# A minibinder against a Rap1a domain protein

The target was a Rap1a immunity protein domain-containing protein from *Bradyrhizobium erythrophlei*: MRRTSLTVALIVDLSVPAFGGYIGSYADWRDLSAEQKSGYMMGAYDLGLNTMIENDLYSEANMRGISSCTQQSKLNSGMLVRLVETYYAQNPDSWTLPPSQVLTTGLFAMCKTYINNFRRAKGLDLLK

The starting binder had 70 residues: NLTIEEILEIAKEEFVEEEGLDADDVEIEQLADNFFTLTAEDAVLLVIIYEDKDGDLQANEVEFPKSEQQ

Modelled complex:
């Protein structure tokens, strides 16, 4: 009799984007490694929060406020991960929300003073 | 000019007042040189300390109230 057959069952996880994106909920986020979470936060920050809508004064004030806030506070991607994880831990009703939306909500709260400085300078309504 | 510890004490006083907490129950954890959490019961306050233009320390804060919102 031949000795030893090793059979490796390869489970291939095919990631397809959900309606709201590739990482659409807390469940998807939870499955990410620490490195993947950090990379995701860098991508979400760069694309979603630094994109300015032309001729939209609110978009400009918000994005400049967040950029100034994160630069002065020296926020790194690991701190953004911690913000999102704290948000999810404290708000179980948010588990259906994508981490990019959770990040945006957290950054608006954290950087409210900076955003409001830019909004005030443009005569816009302030965040409460 | 406030120190980091004075800023954290002010943040703690406001946190306990707003949430109706006991100041002695607040735990402070440092996550980075300028990044702290204050936790009591199941409320959490994130505190990020930065230098303003004049070199004075300031804080950005995010509060997660007690679990009745969850």
């Amino acid at each position: 009799m031949r000795r030893t057959s090793l059979t490796v069952a390869l489970i291939v996880d095919l990631s397809v984007p959900a309606f709201g994106g590739y990482i659409g909920s807390y469940a998807d986020w939870r499955d990410l490694s620490a490195e993947q979470k950090s990379g995701y936060m860098m991508g979400a920050y760069d694309l979603g929060l630094n994109t300015m809508i032309e001729n939209d004064l609110y978009s400009e004030a918000n994005m400049r406020g967040i950029s100034s806030c994160t630069q002065q506070s020296k926020l790194n991607s690991g701190m953004l991960v911690r913000l999102v994880e704290t948000y999810y831990a404290q708000n179980p009703d948010s588990w259906t929300l994508p981490p990019s939306q959770v990040l945006t909500t957290g950054l608006f709260a954290m950087c409210k003073t900076y955003i409001n400085n830019f909004r005030r300078a443009k005569g816009l309504d302030l965040l409460k | 000019n406030l120190t980091i510890e004075e800023i954290l004490e002010i943040a703690k006083e406001e946190f306990v007042e707003e949430e109706g907490l006991d100041a002695d129950d607040v735990e402070i954890e440092q996550l980075a040189d300028n990044f702290f959490t204050l936790t009591a019961e199941d409320a959490v306050l994130l505190v990020i300390i930065y230098e303003d233009k004049d070199g004075d320390l300031q804080a950005n804060e995010v509060e997660f109230p007690k679990s009745e919102q969850q």

The site was mostly helical, spanning target residues C69 to N91 along with A109, M110 and Y114. All structures here were computed, and every statement about binding came from a prediction rather than a measurement.

Each mutant was built on the best design so far, called the template, and compared with it. Substitutions always refer to the binder.

## The binder's strands

The starting design had no reliable placement on the target, so its contacts were unknown. The first mutant combined E29F and L31V in strand 1 with F35I in strand 2. Relative to the template, these were predicted to disfavor complex formation. The mutant could not be placed either, leaving no contacts to explain the loss.

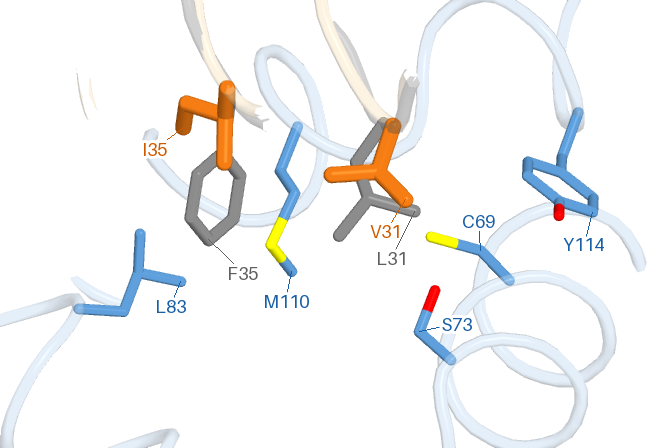
L31V and F35I near target C69, S73, L83, M110 and Y114, with the old binder overlaid on the new pose, old side chains gray, new ones orange and target residues blue. Only one of the repeated predictions is pictured each time, with dashes for its possible hydrogen bonds; only those that persist from model to model count as bonds in the text.

L46H put a polar ring in strand 3, while V62I and F64L reshaped hydrophobic side chains in strand 4. What they produced was weaker predicted binding. The pose stayed uncertain, and no single substitution could be blamed.

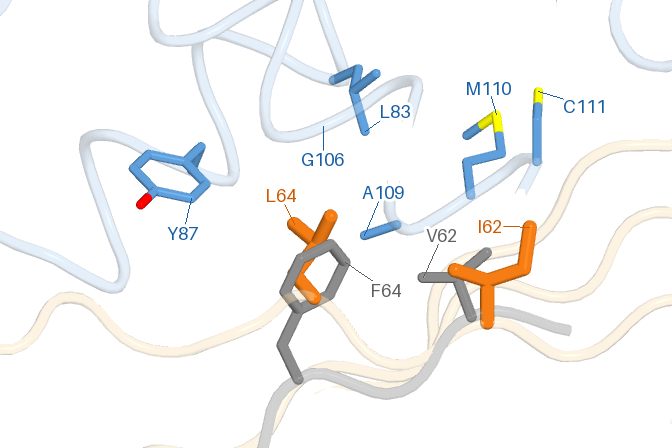
F64L and V62I near target L83, Y87, A109 and M110, with the old binder overlaid on the new pose.

F64V removed an aromatic ring, and P65M replaced the rigid loop proline beside it. The pair weakened modelled binding, again without a dependable pose to interpret.

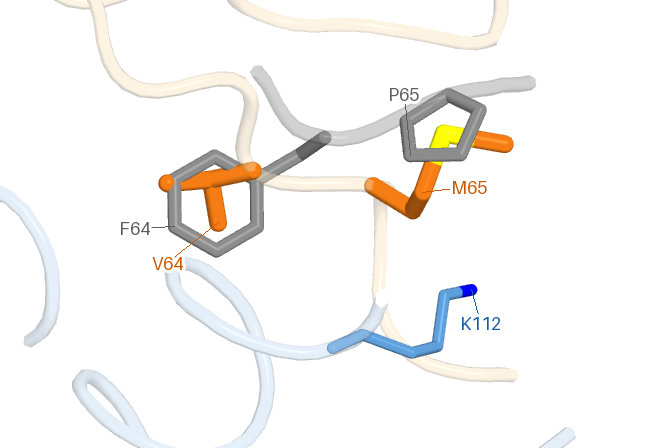
F64V and P65M with target K112, the old binder superimposed on the new pose.

L31I moved a side-chain branch in strand 1, and D42N removed a loop's negative charge. They yielded a binder predicted to be about equivalent to the template, so the starting design stayed.

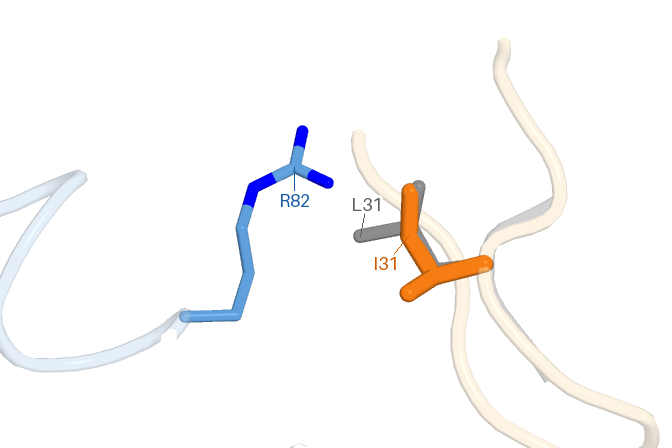
L31I beside target R82.

Y50F removed a hydroxyl in strand 3, and E61S replaced an acid in strand 4. Together they were expected to raise affinity, and both were carried forward. The binder now had a credible pose, with its F50 against target Q72 and S73 and its S61 grazing target M110. Either substitution may have reduced the cost of stripping water from a polar group, but their effects were not separated.

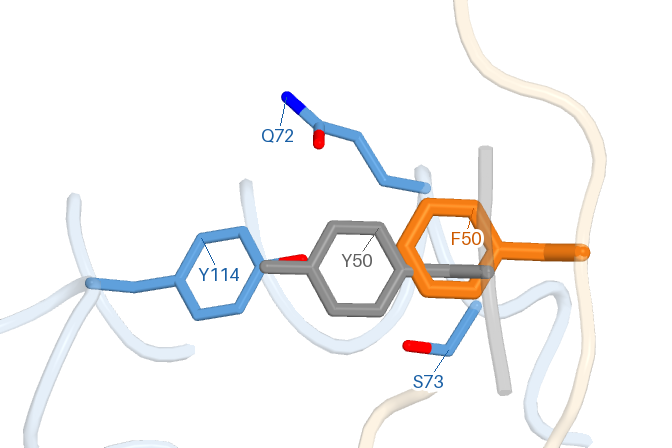
Y50F with target Q72, S73 and Y114.

## The patch around target Y87

F64A cut away a ring that rested on target L83, T86, Y87 and Q90. It was predicted to disfavor complex formation strongly, and the binder lost its defined pose. A methyl group probably could not cover the helical surface that phenylalanine had spanned.

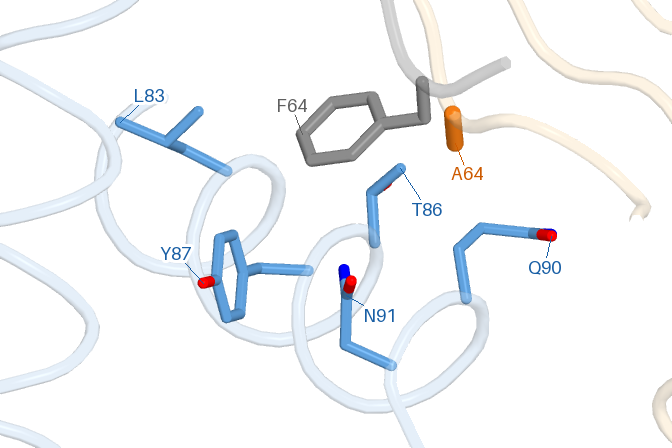
F64A with target L83, T86, Y87, Q90 and N91.

N60D put a charge on a residue that hydrogen-bonded to target S73, while F64I replaced the ring on the Y87 patch. The result was weaker computed binding and an uncertain pose. Aspartate lacks asparagine's side-chain hydrogen-bond donor, and isoleucine lacks a flat face, so either could have been responsible.

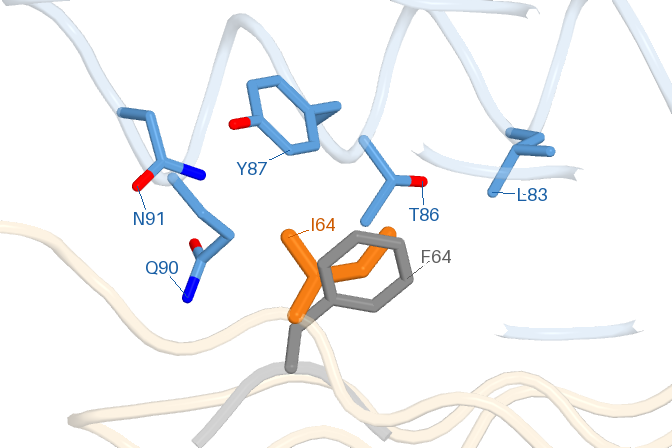
F64I with target L83, T86, Y87, Q90 and N91.

## Around target L75 and M79, and the binder's periphery

A32E lengthened a residue with no lasting target contact, and I48V shortened one lying against target S73, L75 and M110. The pair strengthened predicted binding and entered the template. Binder E32 now reached target M79, while binder V48 kept target S73 and L75 but lost M110. Packing by glutamate's methylene groups may have helped, as may valine's smaller size.

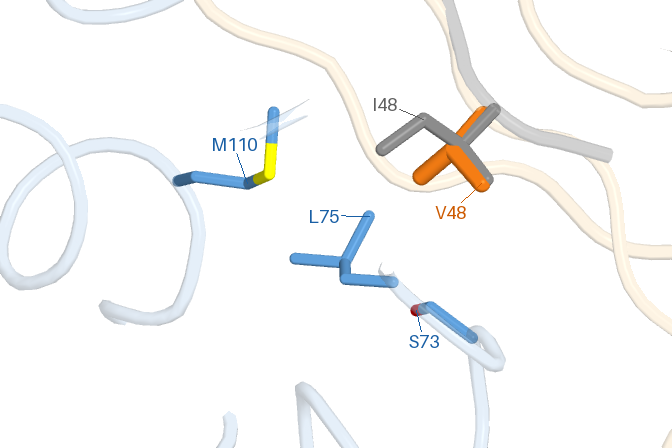
I48V with target S73, L75 and M110.

T37S, D42G and K66R came together. Of the old residues, only D42 engaged the target, through a backbone hydrogen bond to its Q90. The substitutions yielded a tighter binder in the model, and all were kept. Binder G42 retained that bond, while S37 and R66 made no steady contact, so the contacts did not explain the gain.

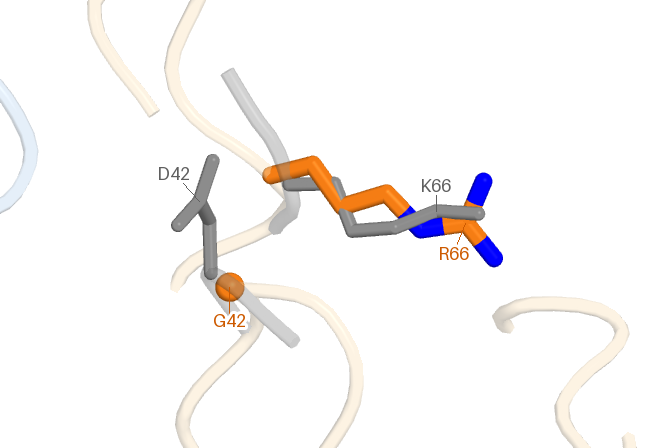
D42G and K66R, with no target residue near enough to draw.

V48S made the side chain facing target S73 and L75 smaller and polar. It was expected to lower affinity. Serine only brushed those residues, and binder N60 lost its hydrogen bond and packing with target Y114. New contacts, including a salt bridge from binder E32 to target R82, did not compensate. Position 48 probably needed nonpolar bulk against the target's leucine.

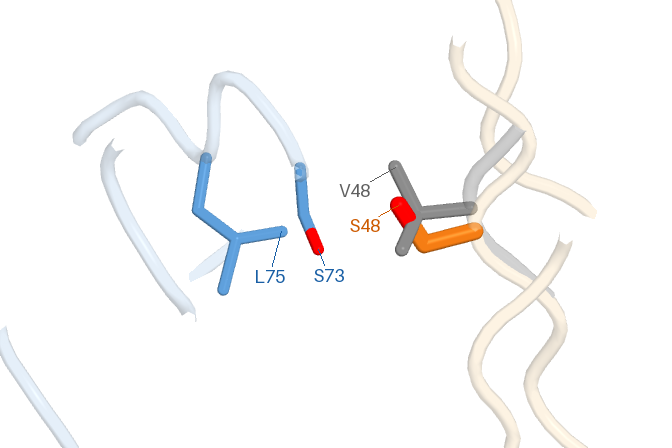
V48S with target S73 and L75.

I7V trimmed a residue in helix 1 that had no persistent target contact. Relative to the template, it was predicted to favor complex formation, and it was retained. Valine made no such contact either, so any benefit was presumably indirect.

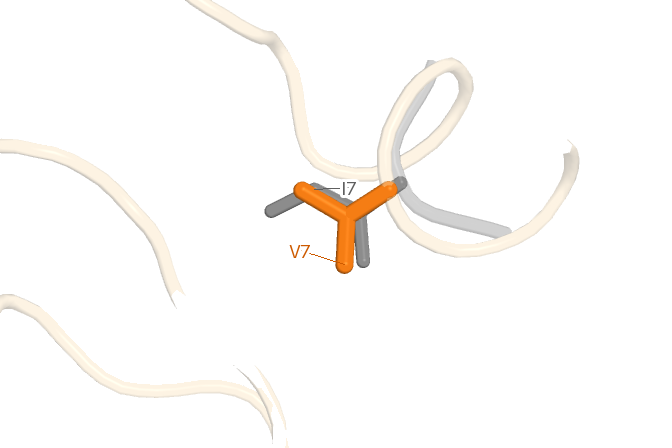
I7V, with no target residue near enough to draw.

## The flanks at target M110 and Q90

F36Y added a hydroxyl to a residue without steady target contact, and V62A shrank one that lay on target M110. What they produced was weaker predicted binding. Yet binder A62 touched both target A109 and M110, and binder F64 regained target L83. Alanine may have buried less surface despite having more neighbors, or the tyrosine may have suited the fold less well.

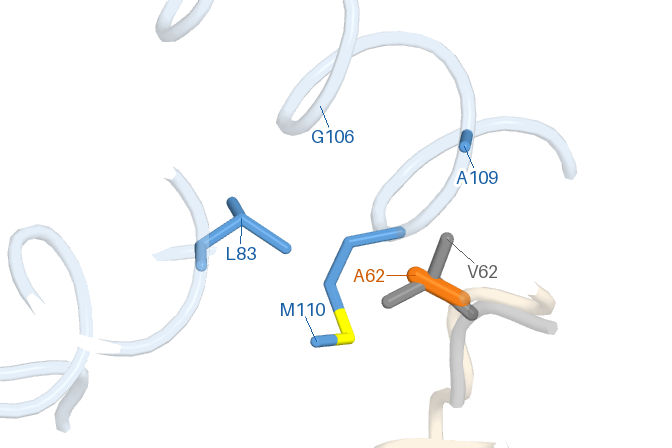
V62A with target L83, G106, A109 and M110.

G42K placed a long, charged side chain at a loop position that by now only grazed target Q90. It weakened modelled binding. Lysine found no stable partner, although binder R66 gained a hydrogen bond and packing with target Q90. The loop may have preferred a backbone shape more accessible to glycine.

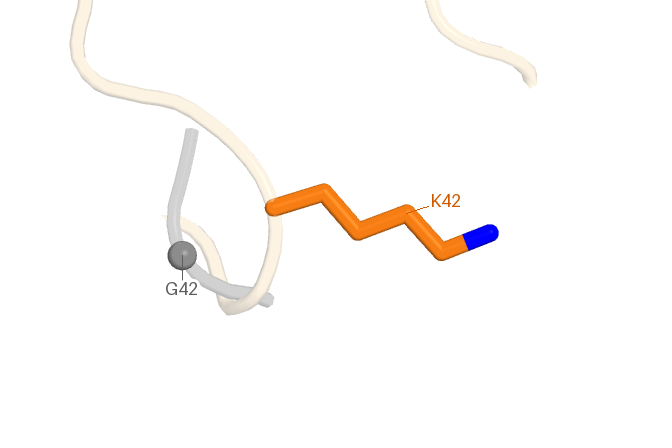
G42K, with the old binder overlaid on the new pose and no target residue near enough to draw.

## Along the site from target Q72 to Q90

L31H changed a residue resting on target R82, and F50K replaced the ring against target Q72 and S73. They yielded a binder predicted to be looser. Binder H31 added a hydrogen bond to target R82, and binder K50 lay against target Q72 and Y114, while binder N60 lost its hold on that tyrosine. Lysine may have disturbed this polar cluster, though the histidine could also have contributed.

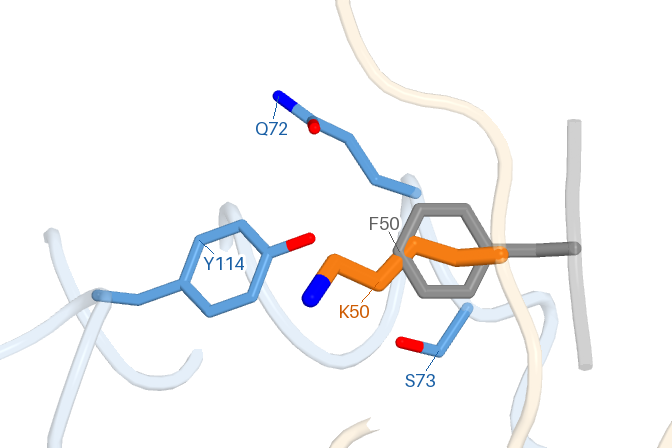
F50K with target Q72, S73 and Y114.

A43I enlarged a residue with no regular target contact, and F64I replaced the ring on target T86, Y87 and Q90. The pair was expected to lower affinity. Binder I64 kept the same neighbors, binder I43 skimmed target Q90, and binder S67 gained a backbone hydrogen bond to it. Isoleucine probably covered the patch less fully, consistent with every other replacement of F64, although A43I was not tested alone.

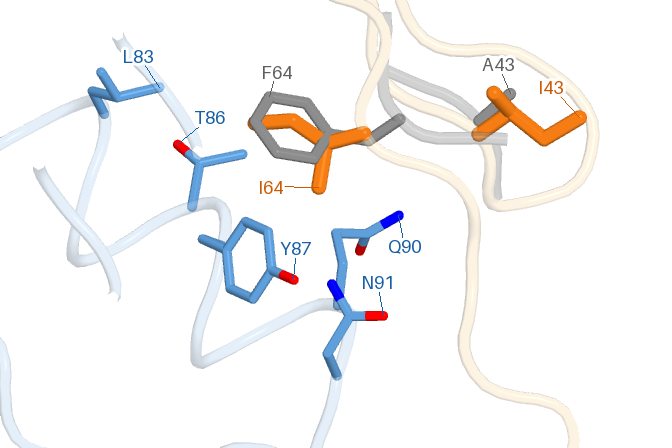
F64I and A43I with target L83, T86, Y87, Q90 and N91.

F50N exchanged the ring on target Q72 and S73 for a small amide. It was predicted to leave complex formation about unaffected and was not adopted. Asparagine kept both neighbors and hydrogen-bonded to target S73 and Y114, while binder N60 lost its bonds to them and binder Q58 gained one to target Y114. Hydrogen bonds seemed largely to have been redistributed, and a ring appeared dispensable here.

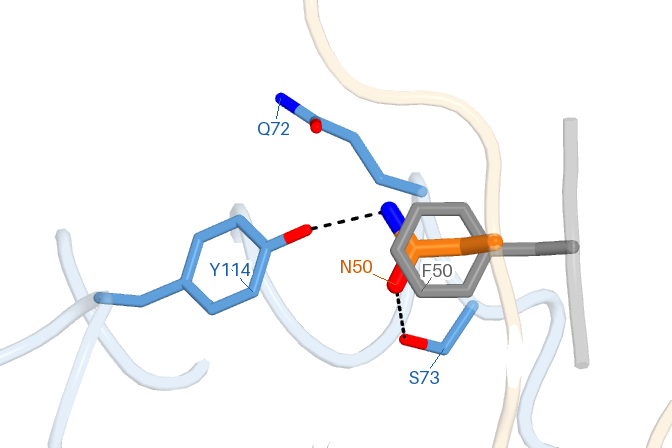
F50N with target Q72, S73 and Y114.

K12L altered a helix residue lacking steady target contact, and E32M removed the charge from the side chain on target M79. What they produced was essentially unaltered predicted binding, so the template stayed. Binder L12 remained off the interface, while binder M32 touched target G78 and M79. Reach may therefore have mattered more than charge at position 32.

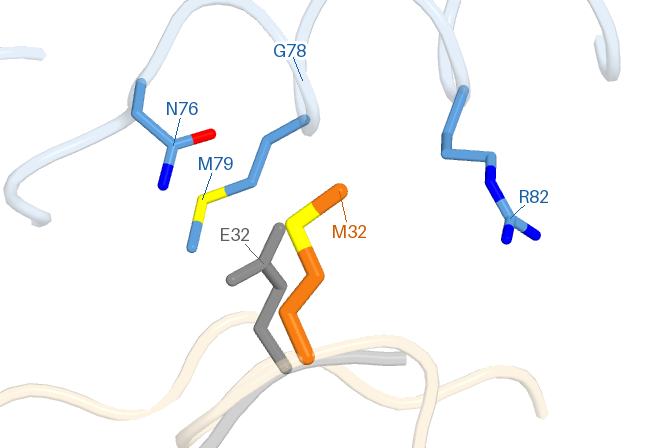
E32M with target N76, G78, M79 and R82.

## The interface as a whole

The best design carried I7V, A32E, T37S, D42G, I48V, Y50F, E61S and K66R: NLTIEEVLEIAKEEFVEEEGLDADDVEIEQLEDNFFSLTAEGAVLLVVIFEDKDGDLQANSVEFPRSEQQ

It had a well-defined modelled interface and was predicted to bind far better than the starting design.

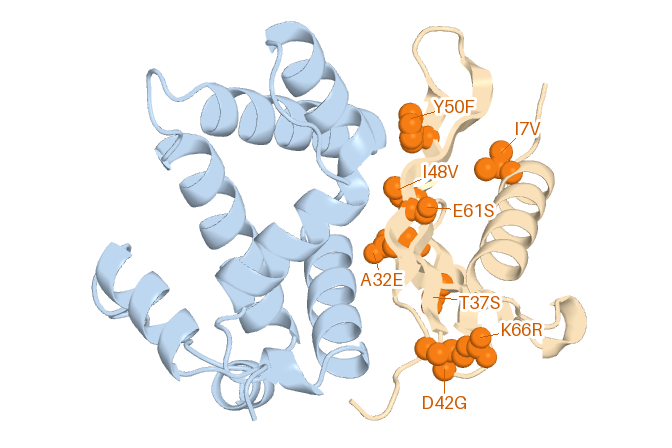
The final complex, with the target pale blue, the binder pale orange and side chains that differ from the start shown as orange spheres.

The predictions favored a largely hydrophobic sheet face laid across the target's helices. The clearest preferences were a broad aromatic ring at binder position 64, against target T86, Y87 and Q90, and a compact nonpolar side chain at 48, against target S73 and L75. Binder L31, F35, V44, L46 and V62 extended the packing over target M79, R82, L83, T86, Q90 and M110, though none was tested alone.

Binder N60 supplied hydrogen bonds to target S73 and Y114. Nearby, binder position 50 accepted phenylalanine or a neutral amide, while position 32 accepted glutamate or methionine against target M79. The predictions argued against alanine at binder position 64, serine at 48 and lysine in place of glycine at 42. With less certainty, because other substitutions accompanied them, they also disfavored aliphatic residues at 64, lysine at 50, aspartate at 60 and alanine at 62.